# Designing a minibinder for a Flavobacterium receiver domain protein

The target is a response regulator receiver domain-containing protein from Flavobacterium.

Target sequence: MKKSVLIIDNDPIYRTISQKIIEKLDLAETIFVEKNGYTAIDFIINVLATKSKLPEIIFLDIEMPVMNGWEFMDEYCKIENTLLTGIEIYIVSSSISQVDKDKAKSYSEIKDFISKPLTIENLKTILG

Starting binder: MSEEDLSAEEALLRIAMLLEMARTLMALEREEGIEPDEGSDAGIALREILPFARRFRRRLRRQ

Backbone model:
């Protein structure tokens, strides 16, 4: 069964092209997009409040204005864990620093750290 | 981070990444039997990328 996906990235061109690639591969049931951590947290809270279907996979950029990816993770972790069971978060970043990789490991909610752009192989492995 | 805040190296890396993704779209379209043109997904992607590259080039000229 195909998964629901949330893409959190401040690059509007990257969001659009990523969405088109995933659609052409037919790998997702639904694709949600958010432009920063703040709108993404607001989206998740609203989904919980309306009892709508949560995204099952989150692709999270780090370098974003307003609320960056790390600030998003801090707010995300304040939400009661039982409400978010089964969601897998993947950091997707143009930066590949060891500091960022180590920081990602400090969050049990983060499944992996992947360099941009997501490849077809990445997408098939994660969503397939 | 807005596109104006990107260093020259970051801007080039962004352009390279987006072009790679556009090439991926083109390959997927060809598998579907779609020839790339201005209205195709790859064509639309290129149309979005080119204005950023032109703005970046203009920034370099003013230095």
């Amino acid at each position: 069964m195909k998964k629901s996906v949330l893409i959190i990235d401040n690059d509007p061109i990257y969001r659009t092209i990523s969405q088109k690639i995933i659609e052409k591969l037919d790998l997702a049931e639904t694709i949600f997009v958010e432009k920063n951590g703040y709108t993404a947290i607001d989206f998740i809270i609203n989904v919980l409040a309306t009892k709508s279907k949560l995204p099952e996979i989150i692709f999270l950029d780090i370098e974003m204005p307003v609320m960056n990816g790390w600030e998003f993770m801090d707010e995300y972790c304040k939400i009661e864990n039982t409400l978010l069971t089964g969601i897998e978060i993947y950091i997707v970043s143009s930066s590949i620093s060891q500091v960022d990789k180590d920081k990602a490991k400090s969050y049990s909610e983060i499944k992996d750290f992947i360099s941009k752009p997501l490849t077809i192989e990445n997408l098939k492995t994660i969503l397939g | 981070m807005s596109e104006e805040d990107l260093s020259a190296e970051e801007a080039l890396l962004r352009i390279a990444m987006l072009l790679e993704m556009a090439r991926t779209l083109m390959a997927l379209e060809r598998e579907e039997g779609i020839e790339p043109d201005e209205g195709s997904d790859a064509g639309i992607a290129l149309r979005e990328i080119l204005p950023f590259a032109r703005r970046f080039r203009r920034r370099l000229r003013r230095q």

All structures and binding effects described here are computed, not measured.

## 1. L18G/E20K

In the binder's first helix, Leu18 rests against target Ile13 and Tyr14, while Glu20 grazes target Pro117. The variant ranks far lower than the start. Lys20 reaches Pro117, but Gly18 makes little contact, and binder Arg14 loses its salt bridge to target Asp11. Glycine probably leaves a gap and loosens the helix.

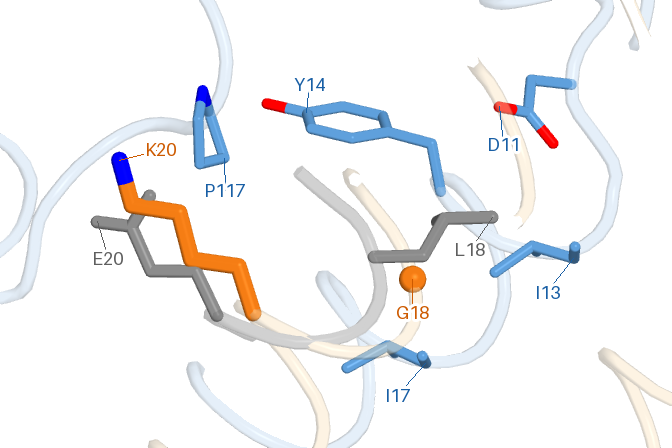
L18G/E20K, with old side chains in gray, new ones in orange, and target Asp11, Ile13, Tyr14 and Pro117 in blue. These views use one predicted model apiece and draw its polar contacts as dashes; the text counts only contacts that most of the models share.

## 2. M17E/E20K/L25F/E48R

Binder Met17 covers target Tyr14, Lys116 and Pro117, with Glu20 nearby. Binder Leu25 meets target Ile17, Lys20, Ile21 and Lys24, and second-helix Glu48 touches target Ile13. The changes are computed to be strongly unfavorable. The binder cannot be placed reliably; putting a charge on Met17's largely nonpolar patch is one possible cause.

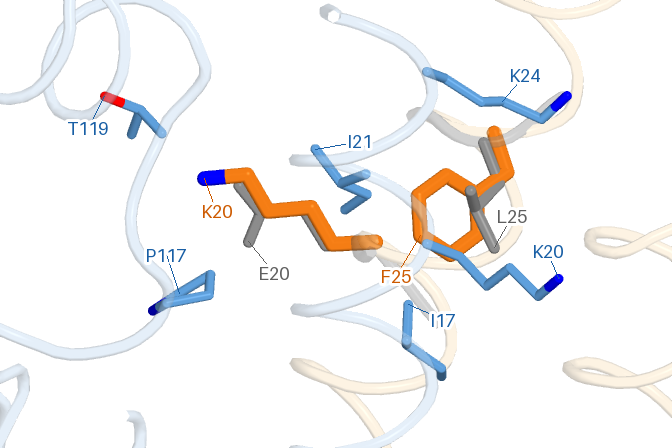
L25F/E20K overlaid on the earlier pose, near target Ile17, Ile21, Lys24 and Pro117.

## 3. L18H/E20R

Histidine replaces the leucine beside target Ile13 and Tyr14, and arginine the glutamate near target Pro117. Predicted binding is about unchanged, so the start is retained. His18 keeps touching Ile13 and hydrogen-bonds to target Asp11, which may offset the lost Tyr14 contact.

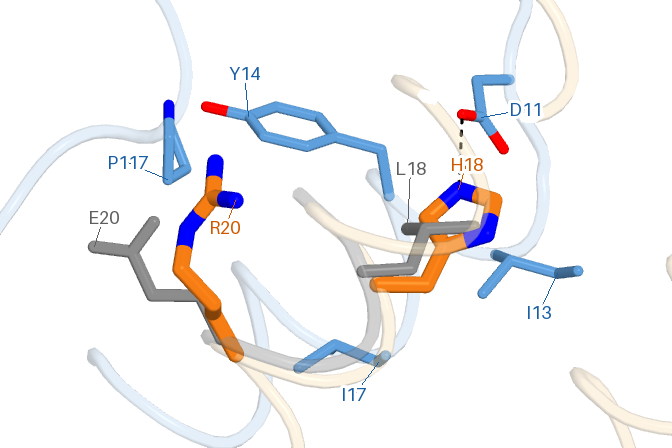
L18H/E20R beside target Asp11, Ile13, Tyr14 and Pro117.

## 4. L18K/E48K

Binder Leu18 and Glu48, both touching target Ile13, become lysines. This pair ranks lower. Lys18 forms a salt bridge with target Asp11 while binder Arg14 loses its own, suggesting that the new charge merely displaces an existing partner.

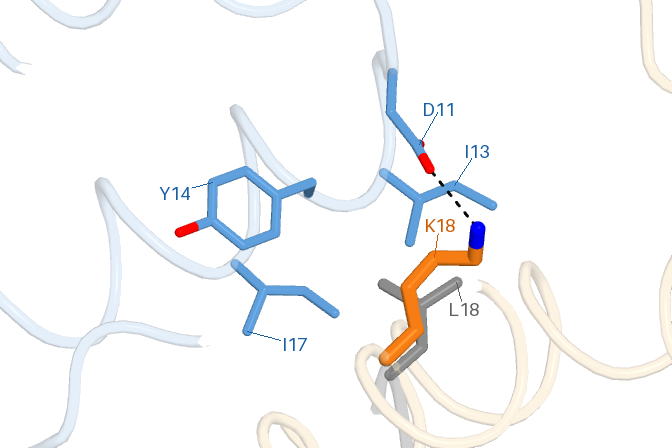
L18K with target Asp11, Ile13, Tyr14 and Ile17.

## 5. L28I/E32K/D41R/E48L

Binder Leu28 nestles among target Ile21, Lys24, Leu25 and Ile120. Glu32 pairs with target Lys24, second-helix Asp41 pairs with target Lys20 and Lys24, and Glu48 meets target Ile13. The combination is predicted to impair binding severely. Ile28 and Leu48 keep the same neighbors, but those salt bridges disappear. The likely problem is positive charge facing the target's lysines.

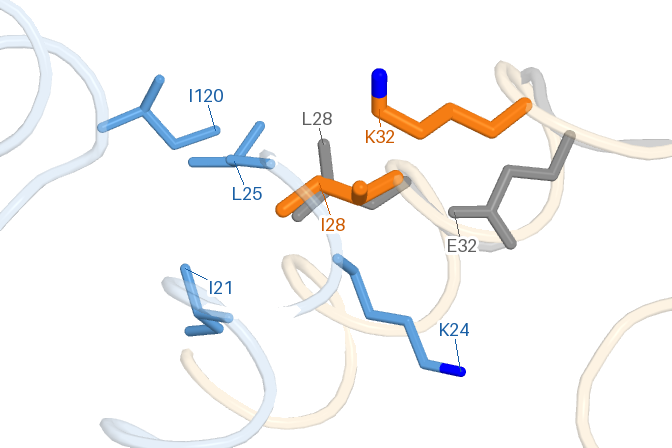
L28I/E32K beside target Ile21, Lys24, Leu25 and Ile120.

## 6. M1I/A45Y

Met1, in the binder's opening loop, makes a backbone hydrogen bond to target Asn10, and second-helix Ala45 touches target Ile17. The result is computed to be unfavorable. Ile1 still bonds to Asn10 and Tyr45 adds target Thr16, but binder Leu25 loses target Ile17 and Ile21. The bulky tyrosine may wedge the surfaces apart.

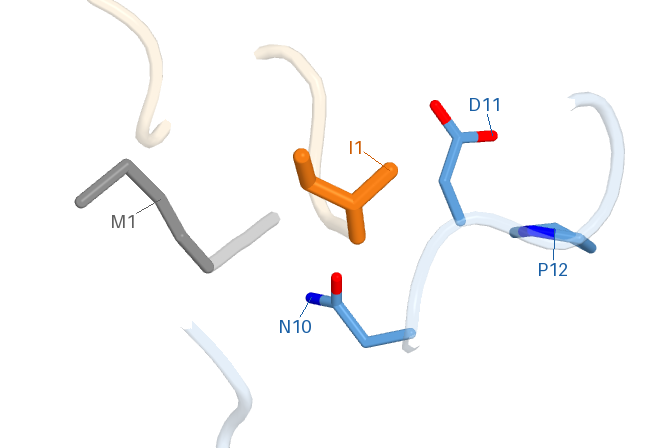
M1I near target Asn10, Asp11 and Pro12, with the old binder overlaid on the new pose.

## 7. E29Y/E48N

Binder Glu29 lies against target Lys24, and Glu48 against target Ile13. Replacing both ranks much lower. The new side chains keep those partners, yet binder Leu25 and Asp41 lose hold of Lys24. Removing negative charge may unsettle the network around that lysine.

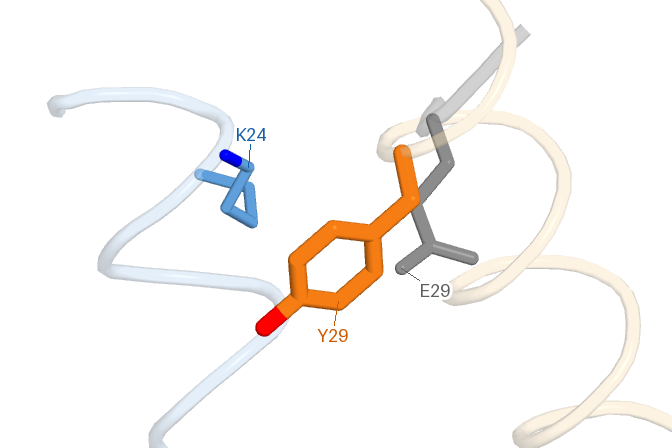
E29Y next to target Lys24.

## 8. A11T/L18H/R30L/E32Q

Along the first helix, Ala11 and Arg30 have no lasting target contact, Leu18 meets target Ile13 and Tyr14, and Glu32 pairs with target Lys24. The variant is predicted to improve binding and becomes the best design so far.

His18 hydrogen-bonds to target Asp11, Gln32 bonds to the backbone of Lys24, and binder Phe52 reaches Ile13. The new hydrogen bonds plausibly help, but no single change can take the credit, and His18 also appears in the neutral variant 3.

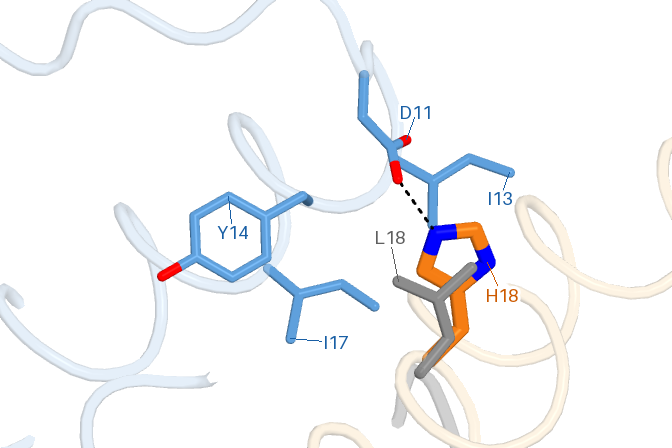
L18H among target Asp11, Ile13, Tyr14 and Ile17.

## 9. M1Y/R14D/L28Y/E48I

In the updated binder, Met1 bonds to target Asn10, Arg14 pairs with target Asp11, Leu28 meets target Lys24, Leu25 and Ile120, and Glu48 skims target Ile13. These changes rank lower than variant 8. Tyr1 and Ile48 gain neighbors, but Asp14 faces the like-charged Asp11 and Tyr28 loses Ile120. Repulsion and poorer fit probably outweigh the gains.

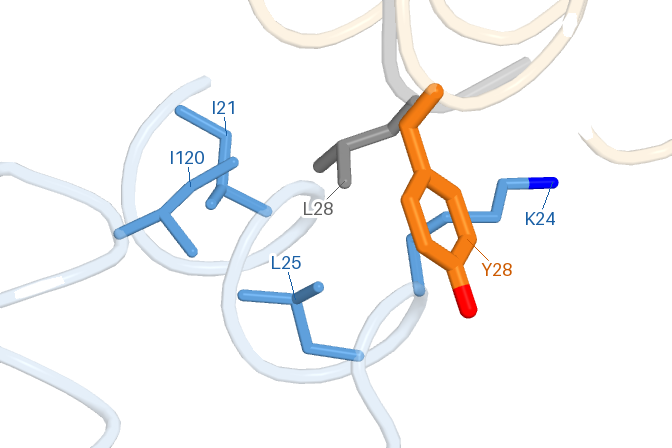
L28Y with target Ile21, Lys24, Leu25 and Ile120.

## 10. R14N/H18R/M21V/F52L

Binder Arg14 and His18 hold target Asp11, Met21 spans target Tyr14, Ile17, Ser18 and Pro117, and Phe52 touches target Ile13. The computed effect is highly unfavorable. No dependable binding geometry emerges, though valine may be too short to fill methionine's place.

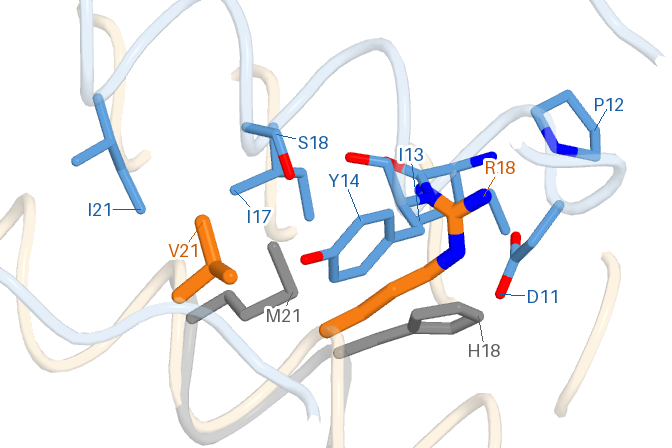
M21V/H18R overlaid on the earlier pose, near target Asp11, Ile13, Tyr14 and Ile17.

## 11. L25W/L28S/E29W/E48M

Binder Leu25 and Leu28 together cover a patch including target Ile17, Ile21, Leu25 and Ile120. Glu29 meets target Lys24, and Glu48 brushes target Ile13. The variant ranks far lower. Its placement is uncertain, but tryptophans could crowd this surface while serine leaves part of it bare.

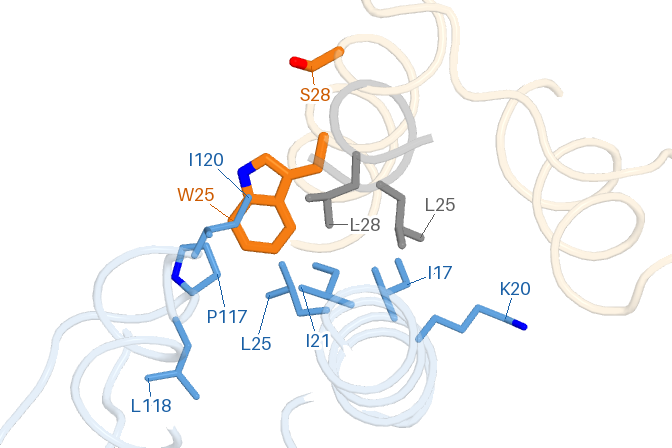
L25W/L28S overlaid on the earlier pose, near target Ile17, Ile21, Leu25 and Ile120.

## 12. M1K/R14A/E29R/D41E

Binder Met1 and Arg14 engage target Asn10 and Asp11, respectively; Glu29 touches target Lys24, and Asp41 bridges target Lys20 and Lys24. This set is predicted to impair binding greatly. There is no trustworthy complex to inspect, but poorer charge matching at both ends of the site is a reasonable guess.

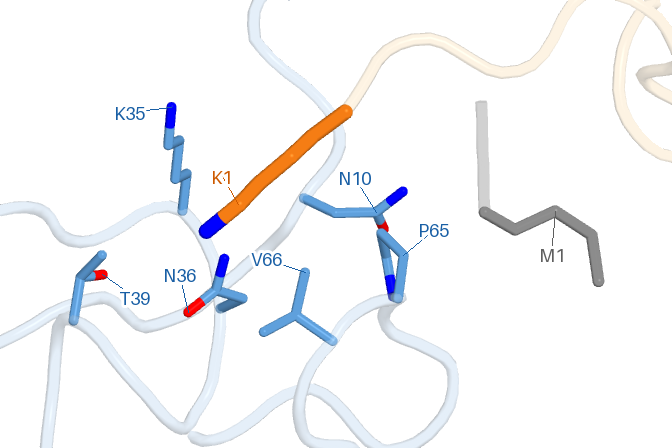
M1K overlaid on the earlier pose, near target Asn10, Lys35 and Pro65.

## 13. P51A/R61A

Pro51 and Arg61 sit in the binder's second helix, neither in sustained contact with the target. The pair is computed to be favorable and is carried forward with the changes from variant 8.

Neither alanine engages the target, and a firmer contact between binder Glu48 and target Ile13 explains little. Proline interrupts a helix's backbone hydrogen bonds, so removing it may steady the fold, although R61A could also contribute.

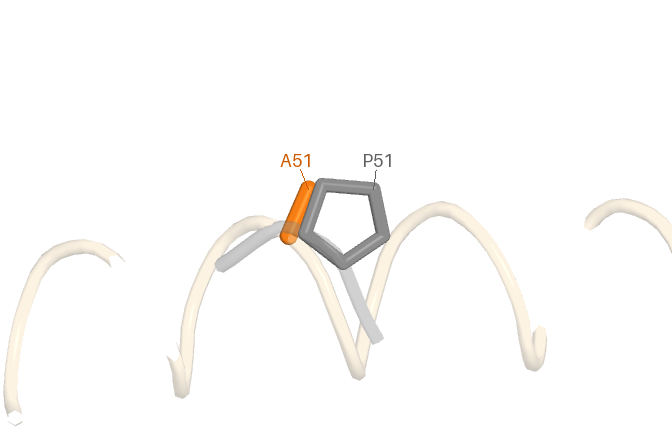
P51A, with no target residue close enough to be drawn.

## 14. M1Y/R14P/H18I/F52T

Binder Met1 now bonds to target Asn10 and Glu63, Arg14 and His18 hold target Asp11, and Phe52 meets target Ile13. Compared with variant 13, this ranks far lower. Ile18 still touches Ile13, but those polar bonds vanish and binder Met17 loses target Tyr14. Proline may also distort the first helix.

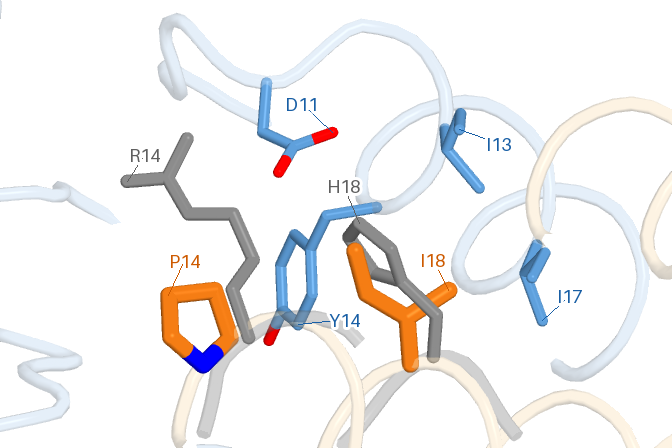
H18I/R14P beside target Asp11, Ile13, Tyr14 and Ile17.

## 15. M1N/M17F/T24F/E29Y

Binder Met1 meets target Asn10 and Glu63, and Met17 covers target Tyr14, Lys116 and Pro117. Thr24 touches target Ile21 and Ile120, while Glu29 pairs with target Lys24. The prediction is sharply unfavorable. With no reliable arrangement to examine, aromatic crowding and a missing salt bridge are only possible explanations.

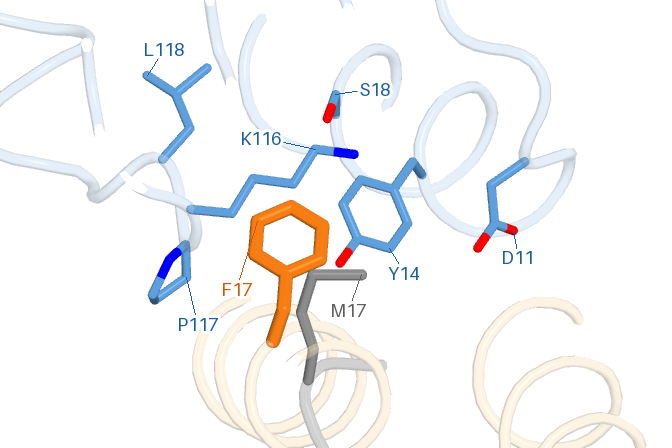
M17F overlaid on the earlier pose, near target Tyr14, Lys116 and Pro117.

## 16. M1P/L60F

Binder Met1 bonds through its backbone to target Asn10 and Glu63; Leu60, late in the second helix, has no stable target partner. The variant ranks about level and is not kept. Pro1 retains the Asn10 bond and touches Glu63, while Phe60 stays unengaged, which may explain the similarity.

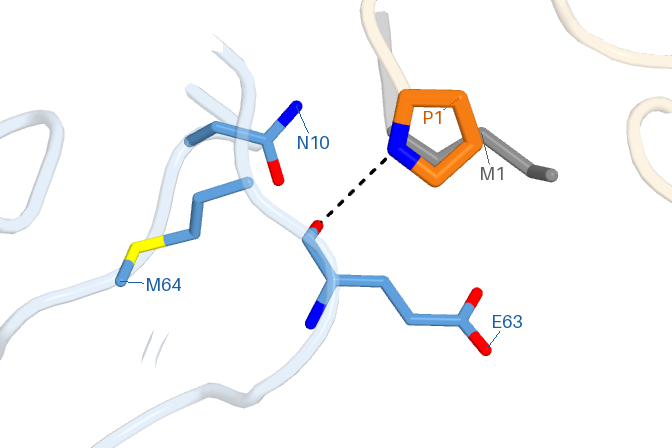
M1P with target Asn10, Glu63 and Met64.

## 17. M1Q/E20A

Glutamine replaces the methionine beside target Asn10 and Glu63, and alanine replaces binder Glu20, which has no persistent target contact. The computed effect is roughly neutral, leaving the best design so far in place. Gln1 preserves the backbone bonds, suggesting that they do not require methionine.

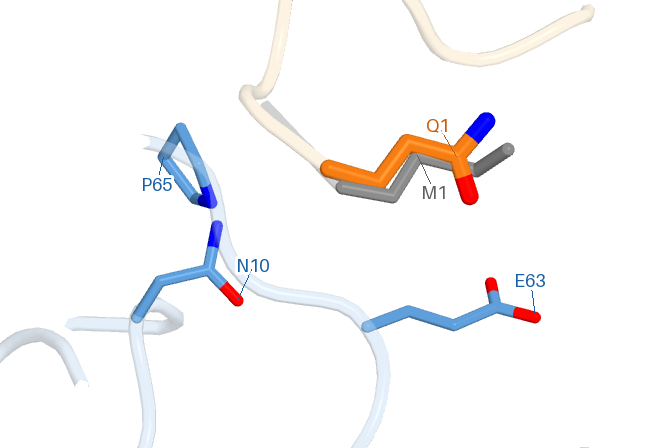
M1Q near target Asn10, Glu63 and Pro65.

## 18. R14I/M21S/E48K/I49V

Binder Arg14 pairs with target Asp11, and Met21 sits among target Tyr14, Ile17, Ser18 and Pro117. Glu48 touches target Ile13, which Ile49 only grazes. Together the changes are predicted to impair binding substantially. The salt bridge is gone, and Ser21 reaches only Ile17. A new contact between binder Glu20 and Pro117 apparently cannot compensate.

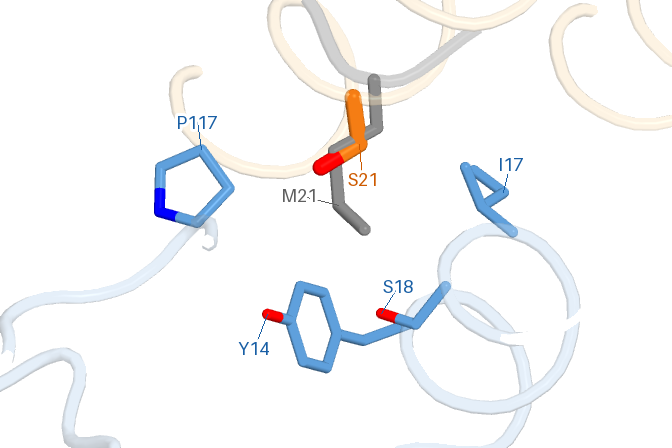
M21S among target Tyr14, Ile17, Ser18 and Pro117.

## What this target wants from a binder

The best design overall is variant 13, which carries A11T/L18H/R30L/E32Q/P51A/R61A. It ranks far higher than the start, and its interface is predicted with confidence.

Final binder: MSEEDLSAEETLLRIAMHLEMARTLMALELEQGIEPDEGSDAGIALREILAFARRFRRRLARQ

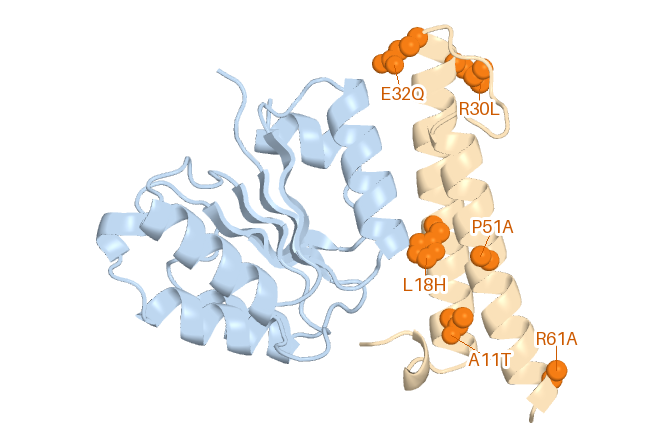
The final complex, with the target in pale blue, the binder in pale orange, and side chains that differ from the start as orange spheres.

The predictions favor a largely nonpolar stripe along the binder's first helix. Met17 and Met21 fit around target Tyr14 and Pro117, while binder Thr24, Leu25 and Leu28 cover target Ile17, Ile21, Leu25 and Ile120. From the second helix, small Ala45 meets target Ile17, and Glu48 and Phe52 meet target Ile13.

Around that stripe, they favor matched polar partners: positive Arg14 and hydrogen-bonding His18 for target Asp11, acidic Glu29 and Asp41 for the target's Lys20 and Lys24 patch, and Gln32 for the backbone of Lys24. Binder position 1 bonds through its backbone and tolerates proline or glutamine. Helix-friendly residues away from the interface may also help.

Because every variant combines changes, these preferences are inferences. The predictions favor designs that avoid shrinking the central nonpolar side chains, crowding them with large aromatics, placing like charges opposite target Asp11 or the lysines, or introducing glycine or proline into the first helix.